How an antibody Fv meets a HEAT repeat protein from Rosistilla

The target is a HEAT repeat domain-containing protein from Rosistilla, and the chain shown may be one domain of it. HEAT repeats are pairs of helices that stack side by side. Everything below, structures and outcomes alike, is computed from a model's view of the interface, and nothing has been measured.

Target sequence: MPELEEVIDQLWLHNTFAEDPWTVDRAFAAIRDDGEIAIDGLIWALGHKDVGLKLLALRLLREFGEEAKRALQAVEKCLLDGNRLVRIAAGETVRLMQKFADQV

The site runs along helices from Leu72 to Gln98 and takes in a loop at Asp81, Gly82 and Asn83. It mixes greasy residues (Leu79, Leu80, Ile88, Val94) with many positive ones (Lys77, Arg84, Arg87, Arg95) and a few negative ones, such as Glu76.

The binder is an antibody Fv. H: marks its heavy chain and L: its light chain, and residues are numbered straight along each chain.

Starting binder: VH: EVQLQQSGPGLVKPSQTLSLTCAISGDSISRSIASWNWIRQSPSRGLEWLGRTYYASKWENDYAVSVKSRITINPDTSKNQFSLQLNSVTPEDTAVYYCARLTVILGSSGENVIMDVWGQGTMVTVSS VL: QAVVTQPASVSGSPGQSITISCTGTSSDNEYSDPDSWYQQHPGKAPKLIIYEASSRPSGISYRFSGSKSGNTASLTISGLQAEDEANYYCSSDPVMPSFGGGTKVTVL

In silico complex, binder last:
């Protein structure tokens, strides 16, 4: 069974400032089956100071789609991040999550 | 419409604490896509951002390096207000102090971050 | 720490166009680039007139326009009017902004 530490280790392993599609695909494949533990790890990453880790987490939350909607509050914090790239990625993620909420 | 109303004493003695309050009407201090800022303006330093508070699952603060050791910004959710405390003031802290709201406006292709609403300003003189 | 630099003064006659420049001095990241413009009349708070280099908030006259090239932003006031006489400030990214020294616009 995956543990939160294993998810965190995968996030650090794939940490990159650039949102390279190959890296995103590998990171997502590493955690996609971990369910709620994956989402917990991504929320943890959004609270971290590392810009690359936050960018990766926001990108992976978009890959999880509807499963990640409980992360909305943590993503909204990133809309006020001091780093502009994080704010942009957060906006893209919020817009996706709001689309899923509206479809209920 | 959103309005910011400032209050606090305009005269403070050197080495004392400057304290100001900004009351918010037409918005909530706890709104997740806004931050609540203090800025000051003096002839010697011009406009100078001092710090912010904002709510994102918990209260967060950021302070300008120049004042970080002396500043505290506190939200008061029950009064829908936020405060500025600046310790150990000197005559160089004499300025007009403003509170201001920063907001995020989500668009179809991006988000706009704007400091769109400002309080009226409070002249604070630090003098013996 | 970001610094944005603007001229101390600009003047023009009624009906003319004037332009104020603002240049970022530390270009290591986009946070130091000029982003916003504020108008301030004496005794009043600053008022946002341009954000994201070229966008106007609701209620701001089309006579105000902004542009950016590299790390230099420009504010243009067309059809200059007496009420445009004020100080104008540029700033970096507004999340934790640095402000320019201000430009006094005089209408002759």
């Amino acid at each position: 069974m995956p543990e939160l530490e294993e998810v965190i280790d995968q996030l650090w392993l794939h940490n990159t400032f650039a949102e390279d599609p190959w890296t995103v695909d590998r990171a997502f494949a590493a955690i996609r089956d971990d369910g709620e533990i994956a989402i917990d790890g991504l929320i943890w990453a959004l609270g971290h100071k590392d810009v690359g880790l936050k960018l990766l987490a926001l990108r992976l939350l978009r890959e999880f789609g509807e499963e990640a909607k409980r992360a909305l509050q943590a993503v909204e914090k990133c809309l006020l991040d001091g780093n502009r790239l994080v704010r942009i990625a957060a906006g893209e993620t919020v817009r996706l999550m709001q689309k899923f909420a509206d479809q209920v | 419409e959103v309005q910011l109303q400032q209050s606090g004493p305009g005269l403070v003695k050197p080495s004392q604490t400057l304290s100001l309050t900004c009351a918010i009407s037409g918005d909530s201090i706890s709104r997740s896509i806004a931050s609540w800022n203090w800025i000051r303006q003096s002839p010697s330093r011009g406009l100078e951002w001092l710090g912010r508070t904002y709510y994102a699952s918990k209260w967060e603060n950021d302070y300008a390096v120049s004042v970080k050791s002396r500043i505290t910004i506190n939200p008061d959710t029950s009064k829908n207000q936020f405060s500025l405390q600046l310790n150990s003031v000197t005559p160089e802290d004499t300025a007009v102090y403003y509170c201001a709201r920063l907001t995020v406006i989500l668009g179809s292709s991006g988000e706009n971050v704007i400091m769109d609403v400002w309080g009226q300003g409070t002249m604070v003189t630090v003098s013996s | 720490q970001a610094v944005v630099t603007q001229p101390a003064s600009v003047s023009g006659s009624p009906g003319q166009s004037i332009t104020i420049s603002c240049t970022g001095t530390s270009s290591d990241n986009e946070y130091s680039d000029p982003d916003s413009w504020y108008q301030q009349h004496p005794g009043k708070a600053p008022k946002l007139i341009i954000y994201e280099a070229s966008s106007r908030p609701s209620g701001i006259s089309y006579r105000f326009s902004g542009s950016k090239s590299g790390n230099t932003a420009s504010l243009t006031i067309s059809g200059l009017q007496a009420e445009d006489e004020a100080n104008y400030y540029c700033s970096s990214d507004p999340v934790m902004p640095s402000f320019g020294g201000g430009t006094k616009v005089t209408v002759l």

At the start, H:Tyr54 packs against target Leu80, H:Glu60 pairs with target Lys77, H:Glu111 with target Arg95, and L:Asp93 with target Arg87. Each trial changes the running best, and a mutation is carried forward only if the new design scores above it.

Problem: Trial 1 takes H:Val113 to Tyr. This residue sits in CDR-H3, where Val has only a glancing contact with target Arg87. What might a large aromatic residue do here?

Solution: The design scores above the start and becomes the running best. H:Tyr113 packs against target Leu79 and Arg87, and its side chain hydrogen-bonds to the backbone of Leu79. Nearby, H:Glu111 now packs on target Gly91 and L:Met96 on Gly82, while H:Val104 lets go of Leu79. The likely reason is that Tyr offers both a broad ring and a polar group, where Val offers only a small greasy one.

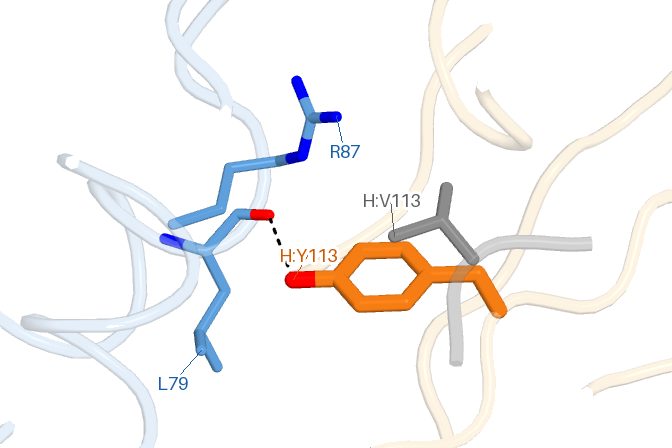
H:Val113 to Tyr beside target Leu79 and Arg87, with the old side chain in gray, the new one in orange and the target's residues in blue. In every panel, a dashed line is a polar contact in that particular model; the text goes by what most predictions agree on, which may be fewer bonds.

Problem: Trial 2 takes L:Val95 to Thr. In CDR-L3, Val packs against target Arg87. Thr is similar in size but more polar. Does the swap matter?

Solution: It is predicted to diminish binding, so the running best stays. Yet L:Thr95 still packs against target Arg87, and H:Leu106 even picks up target Val94. The contacts do not explain the loss.

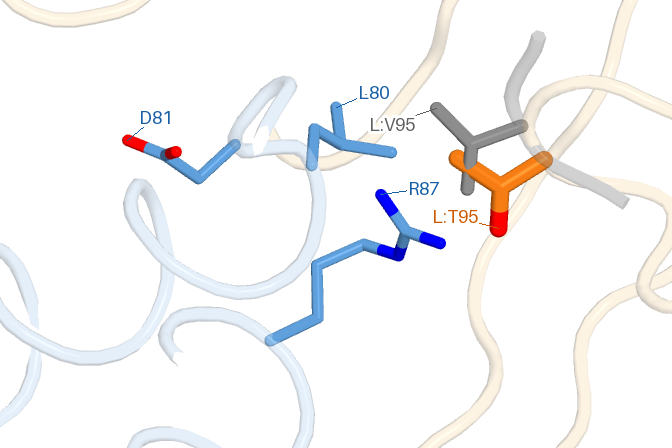
L:Val95 to Thr, with target Leu80, Asp81 and Arg87.

Problem: Trial 3 takes L:Tyr31 to Asp. In CDR-L1, Tyr lies against target Arg84. Can a small negative residue replace a large aromatic one?

Solution: The two designs are predicted to bind about equally well, and the running best is kept. L:Asp31 still packs against target Arg84, but no salt bridge appears. Perhaps a charge suited to Arg84 roughly makes up for the lost ring.

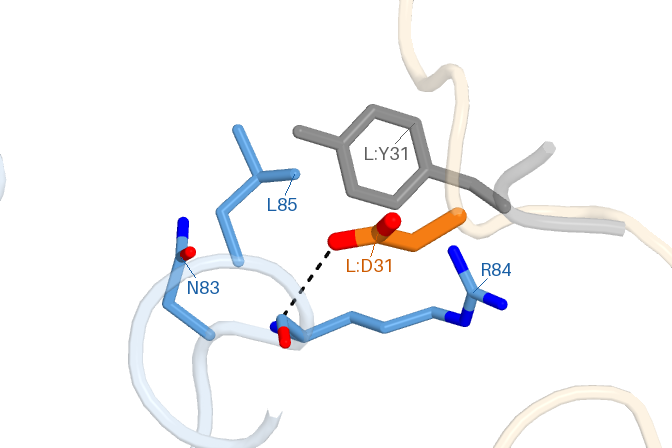
L:Tyr31 to Asp, near target Asn83, Arg84 and Leu85.

Problem: Trial 4 takes H:Tyr55 to Gln. This CDR-H2 residue has no steady contact with the target. What follows when its ring is traded for a flexible amide?

Solution: Hardly anything changes in the prediction, and the mutation is not carried forward. H:Gln55 just grazes target Lys77. A neutral side chain with so slight a contact probably has little to add.

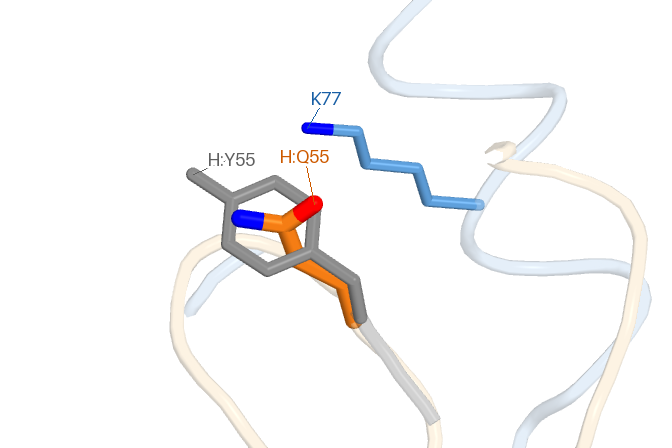
H:Tyr55 to Gln, with target Lys77.

Problem: Trial 5 takes L:Asp93 to Leu. In CDR-L3, Asp forms a salt bridge with target Arg87. How does a greasy side chain fare in its place?

Solution: The variant scores far below the running best, which stands. The model does not settle on an arrangement it trusts, so the new contacts cannot be read. Leu can neither pair with Arg87 nor form hydrogen bonds through its side chain, which may be why this polar spot rejects it.

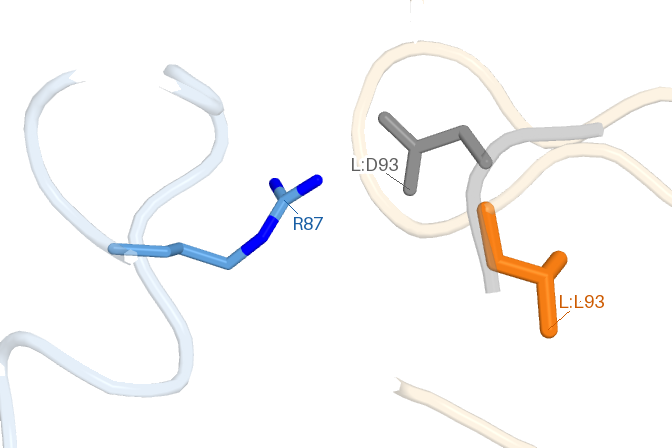
L:Asp93 to Leu near target Arg87, with the variant laid onto the earlier design's pose.

Problem: Trial 6 takes H:Ile33 to Glu. In CDR-H1, Ile packs against target Glu76 and Leu79. What does a negative charge do there?

Solution: The design is predicted to bind more weakly, and the running best remains. H:Glu33 has no steady contact, and the whole binder shifts. H:Arg52 gains target Leu80, and H:Ser57 gains Gln73 and a hydrogen bond to Glu76. In exchange, H:Ala56 loses Lys77, H:Glu111 loses Gly91 and H:Tyr113 loses Leu79. A likely cause is that Glu is repelled by target Glu76 and ill at ease beside Leu79.

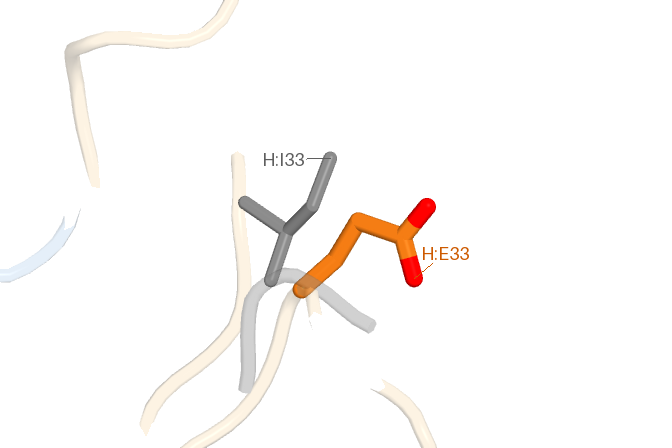
H:Ile33 to Glu, with the old binder laid onto the new pose and no target residue close enough to be drawn.

Problem: Trial 7 makes three mutations: H:Ile33 to Ala, H:Ser108 to Gly and L:Met96 to Leu. Ile33 packs against target Glu76 and Leu79, Ser108 in CDR-H3 skims Arg95, and Met96 in CDR-L3 packs on Gly82. Can all three be altered at once?

Solution: The triple scores level with the running best and is set aside. H:Ala33 keeps only a faint contact with target Leu80, H:Gly108 still skims Arg95, and L:Leu96 still packs on Gly82. H:Leu106 gains Val94. Because the three came together, a loss at one position could be hidden by a gain at another.

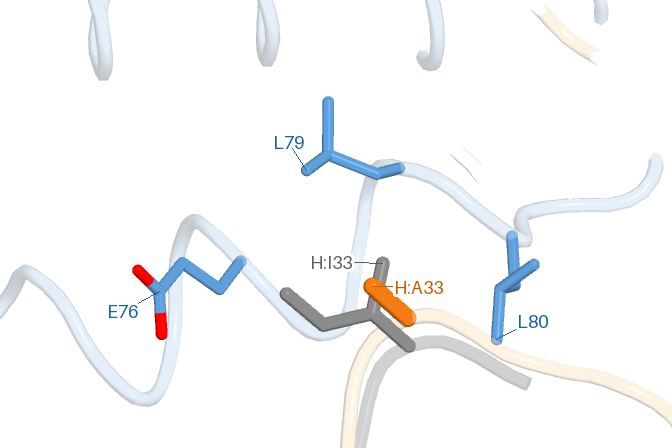
H:Ile33 to Ala, with target Glu76, Leu79 and Leu80.

Problem: Trial 8 takes L:Asp93 to Asn. Asp has its salt bridge with target Arg87, and Asn has nearly the same size without the charge. Is the charge needed?

Solution: The mutation is predicted to boost binding, and this design becomes the running best. L:Asn93 only lightly touches target Gly82 and Arg87, while L:Pro94 now packs against Arg87, and L:Val95 and H:Arg52 against Leu80. Read with the Leu variant, this suggests that the position wants a small polar side chain more than it wants a charge.

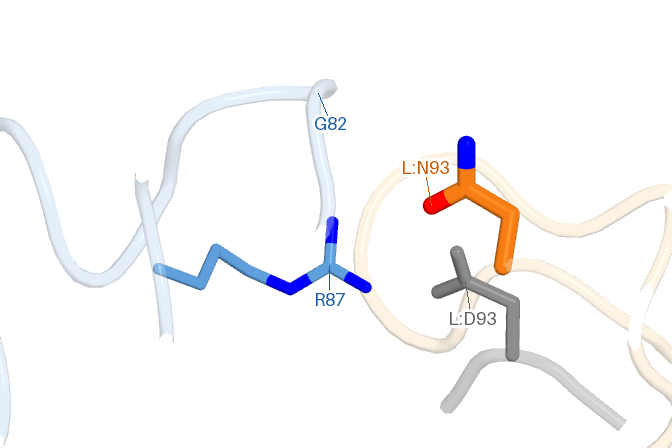
L:Asp93 to Asn, with target Gly82 and Arg87.

Problem: Trial 9 takes L:Val95 to Thr, now beside L:Asn93 rather than L:Asp93. Val packs against target Leu80 and Arg87 here. Does the new neighbor alter the answer?

Solution: This time the score barely moves, and Val is retained. L:Thr95 packs against target Leu80 and its side chain hydrogen-bonds to the backbone of Asp81, but it gives up Arg87. The new hydrogen bond may offset the lost packing.

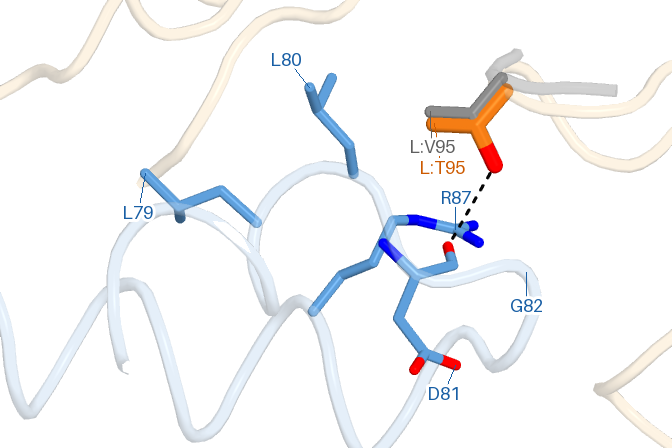
L:Val95 to Thr, with target Leu79, Leu80, Asp81, Gly82 and Arg87.

Problem: Trial 10 takes L:Pro94 to Gln. Pro, in CDR-L3, packs against target Arg87. What does a longer, polar side chain do?

Solution: No real difference is predicted, and the running best stays. L:Gln94 makes no steady contact. Elsewhere H:Ser32 gains target Lys77 and H:Val104 gains Leu79, while H:Ile33 loses Leu79, H:Arg52 loses Leu80 and H:Glu60 loses its packing on Lys77. These gains and losses seem to balance.

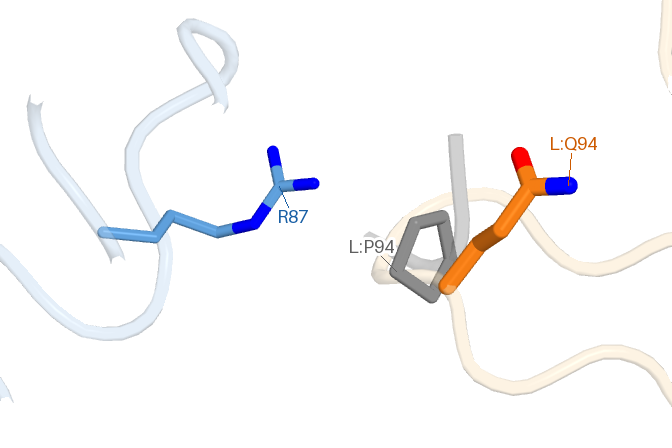
L:Pro94 to Gln, with target Arg87.

Problem: Trial 11 combines H:Tyr54 to Trp, H:Ala56 to Asn and H:Ser109 to Glu. In CDR-H2, Tyr54 packs against target Lys77 and Leu80, and Ala56 against Lys77. In CDR-H3, Ser109 lightly touches Arg95. Do a bigger ring, an amide and a negative charge add up?

Solution: The combination scores below the running best and is dropped. H:Trp54 keeps target Leu80 but loses Lys77, H:Asn56 still packs on Lys77, and H:Glu109 has no more than a light touch on Arg95. H:Val104 gains Leu80, while H:Arg52 loses it and H:Glu60 loses its packing on Lys77. The trial cannot say which mutation is to blame.

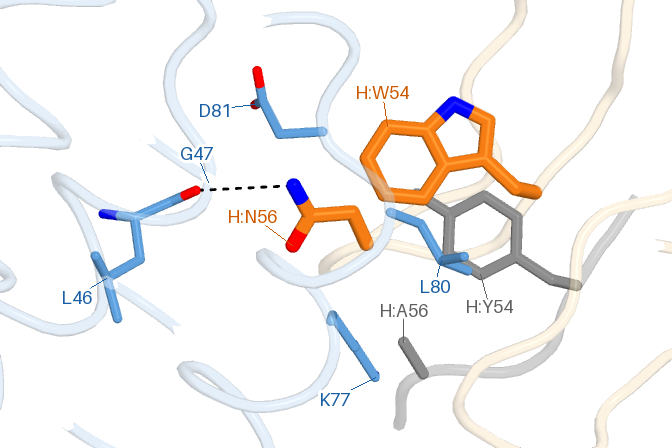
H:Tyr54 to Trp and H:Ala56 to Asn, with target Leu46, Gly47, Lys77, Leu80 and Asp81.

Problem: Trial 12 takes H:Leu106 to Phe. In CDR-H3, Leu packs against target Leu79 and Val94. Is a larger greasy residue an improvement, or too much?

Solution: It is predicted to bind far more weakly, so Leu stays. H:Phe106 keeps both contacts, but H:Glu111 no longer packs on target Gly91. The ring may simply be too bulky for the space, though the contacts alone hardly account for so large a drop.

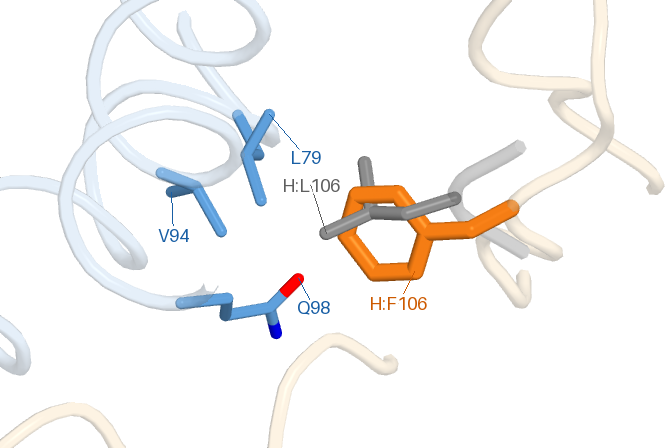
H:Leu106 to Phe, with target Leu79, Val94 and Gln98.

Problem: Trial 13 takes H:Ser109 to Arg. Ser makes light contact with target Arg95. What does a long, positive side chain bring?

Solution: It is predicted to diminish binding, and the running best is unchanged. H:Arg109 touches target Arg95 as lightly as Ser did. Two positive charges close together probably repel each other.

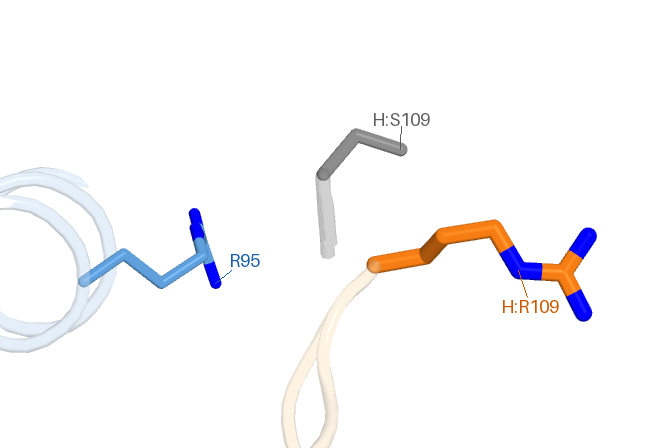
H:Ser109 to Arg, with target Arg95.

Problem: Trial 14 takes H:Gly107 to Lys. Gly, also in CDR-H3, has a slight contact with target Arg95. Does a positive charge matter at this position?

Solution: The prediction is essentially unmoved, and Gly is kept. H:Lys107 has the same slight contact with target Arg95. Its side chain seems to find no partner on the target, so it may neither help nor harm.

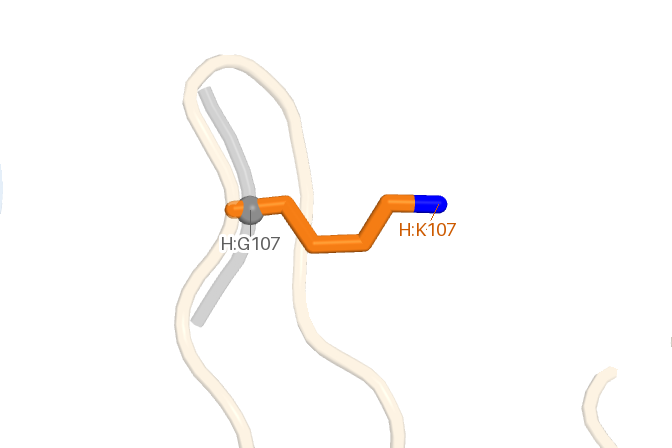
H:Gly107 to Lys, with no target residue close enough to be drawn.

Problem: Trial 15 combines H:Ser32 to Arg, L:Tyr31 to Asp and L:Ser32 to Asp. In CDR-H1, H:Ser32 skims target Glu76. In CDR-L1, neither L:Tyr31 nor L:Ser32 has a steady contact. What happens when three charges arrive together?

Solution: The triple is predicted to bind more tightly and becomes the running best. H:Arg32 forms a salt bridge with target Glu76. L:Asp31 forms one with Arg87, packs on Asn83 and Arg84, and hydrogen-bonds through its side chain to the backbone of Arg84. L:Asp32 still has no steady contact. H:Ser57 gains a hydrogen bond to Gln73, while H:Glu60 loses its salt bridge with Lys77. Matching opposite charges probably helps, but the credit cannot be divided among the three.

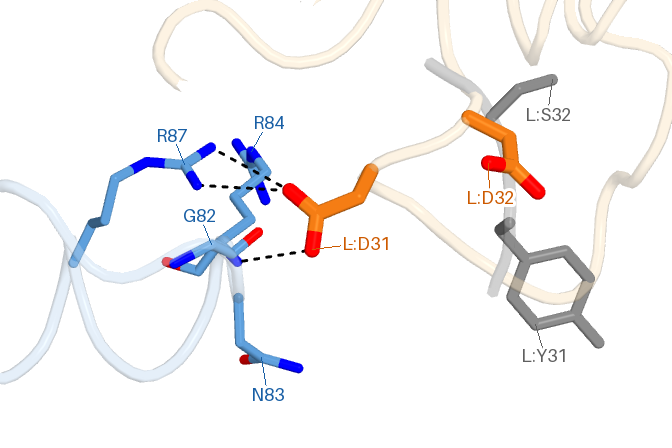
L:Tyr31 to Asp and L:Ser32 to Asp near target Gly82, Asn83, Arg84 and Arg87, with the old binder laid onto the new pose.

Problem: Trial 16 takes H:Gly110 to Ser. Gly, in CDR-H3, just reaches target Arg95. Does a small hydroxyl improve on it?

Solution: The result is a near tie, and the running best holds. The backbones of H:Ser110 and H:Ser108 now hydrogen-bond to target Arg95, and H:Leu106 packs on Val94. Why these added contacts bring no predicted gain is not clear from the contacts themselves.

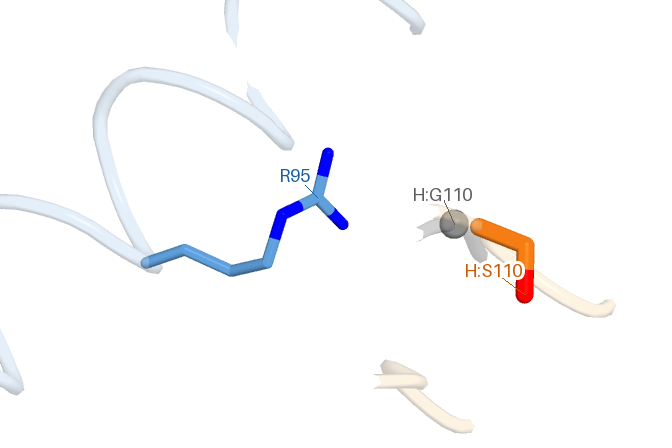
H:Gly110 to Ser, with target Arg95.

The overall best is therefore the design from trial 15. It carries H:Ser32 to Arg, H:Val113 to Tyr, L:Tyr31 to Asp, L:Ser32 to Asp and L:Asp93 to Asn, and it scores far above the start.

Final binder: VH: EVQLQQSGPGLVKPSQTLSLTCAISGDSISRRIASWNWIRQSPSRGLEWLGRTYYASKWENDYAVSVKSRITINPDTSKNQFSLQLNSVTPEDTAVYYCARLTVILGSSGENYIMDVWGQGTMVTVSS VL: QAVVTQPASVSGSPGQSITISCTGTSSDNEDDDPDSWYQQHPGKAPKLIIYEASSRPSGISYRFSGSKSGNTASLTISGLQAEDEANYYCSSNPVMPSFGGGTKVTVL

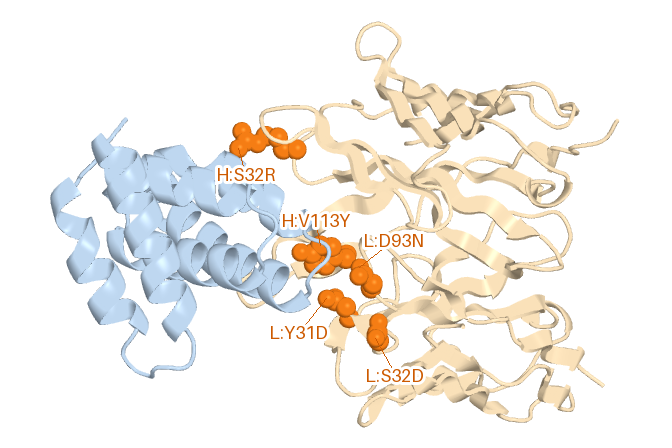
The whole final complex, with the target in pale blue, the binder in pale orange and the side chains that differ from the start as orange spheres.

What does this target want from a binder? The predictions favor a greasy center edged with well-placed polar and charged groups. At H:113 they favor Tyr, which packs on target Leu79 and Arg87 and hydrogen-bonds to the backbone. H:106 wants Leu, not the bulkier Phe. H:33 suits Ile and should not be Glu; Ala passes, though only as part of a triple.

On the light chain, L:93 wants a small polar residue. Asn is favored over Asp, and Leu is to be avoided. L:95 takes Val safely, while Thr depends on its neighbor, costing binding in the model beside Asp93 but not beside Asn93.

Charge pays where it meets its opposite. Arg at H:32 facing target Glu76, and Asp at L:31 facing Arg84 and Arg87, belong to a favored triple, though Asp31 alone changed nothing. Near target Arg95, H:109 should not be Arg, and Glu there appeared only in a weaker triple, so Ser is the safer choice. H:55, H:107, H:110 and L:94 tolerated the single changes tried, so the predictions give little reason to look there first.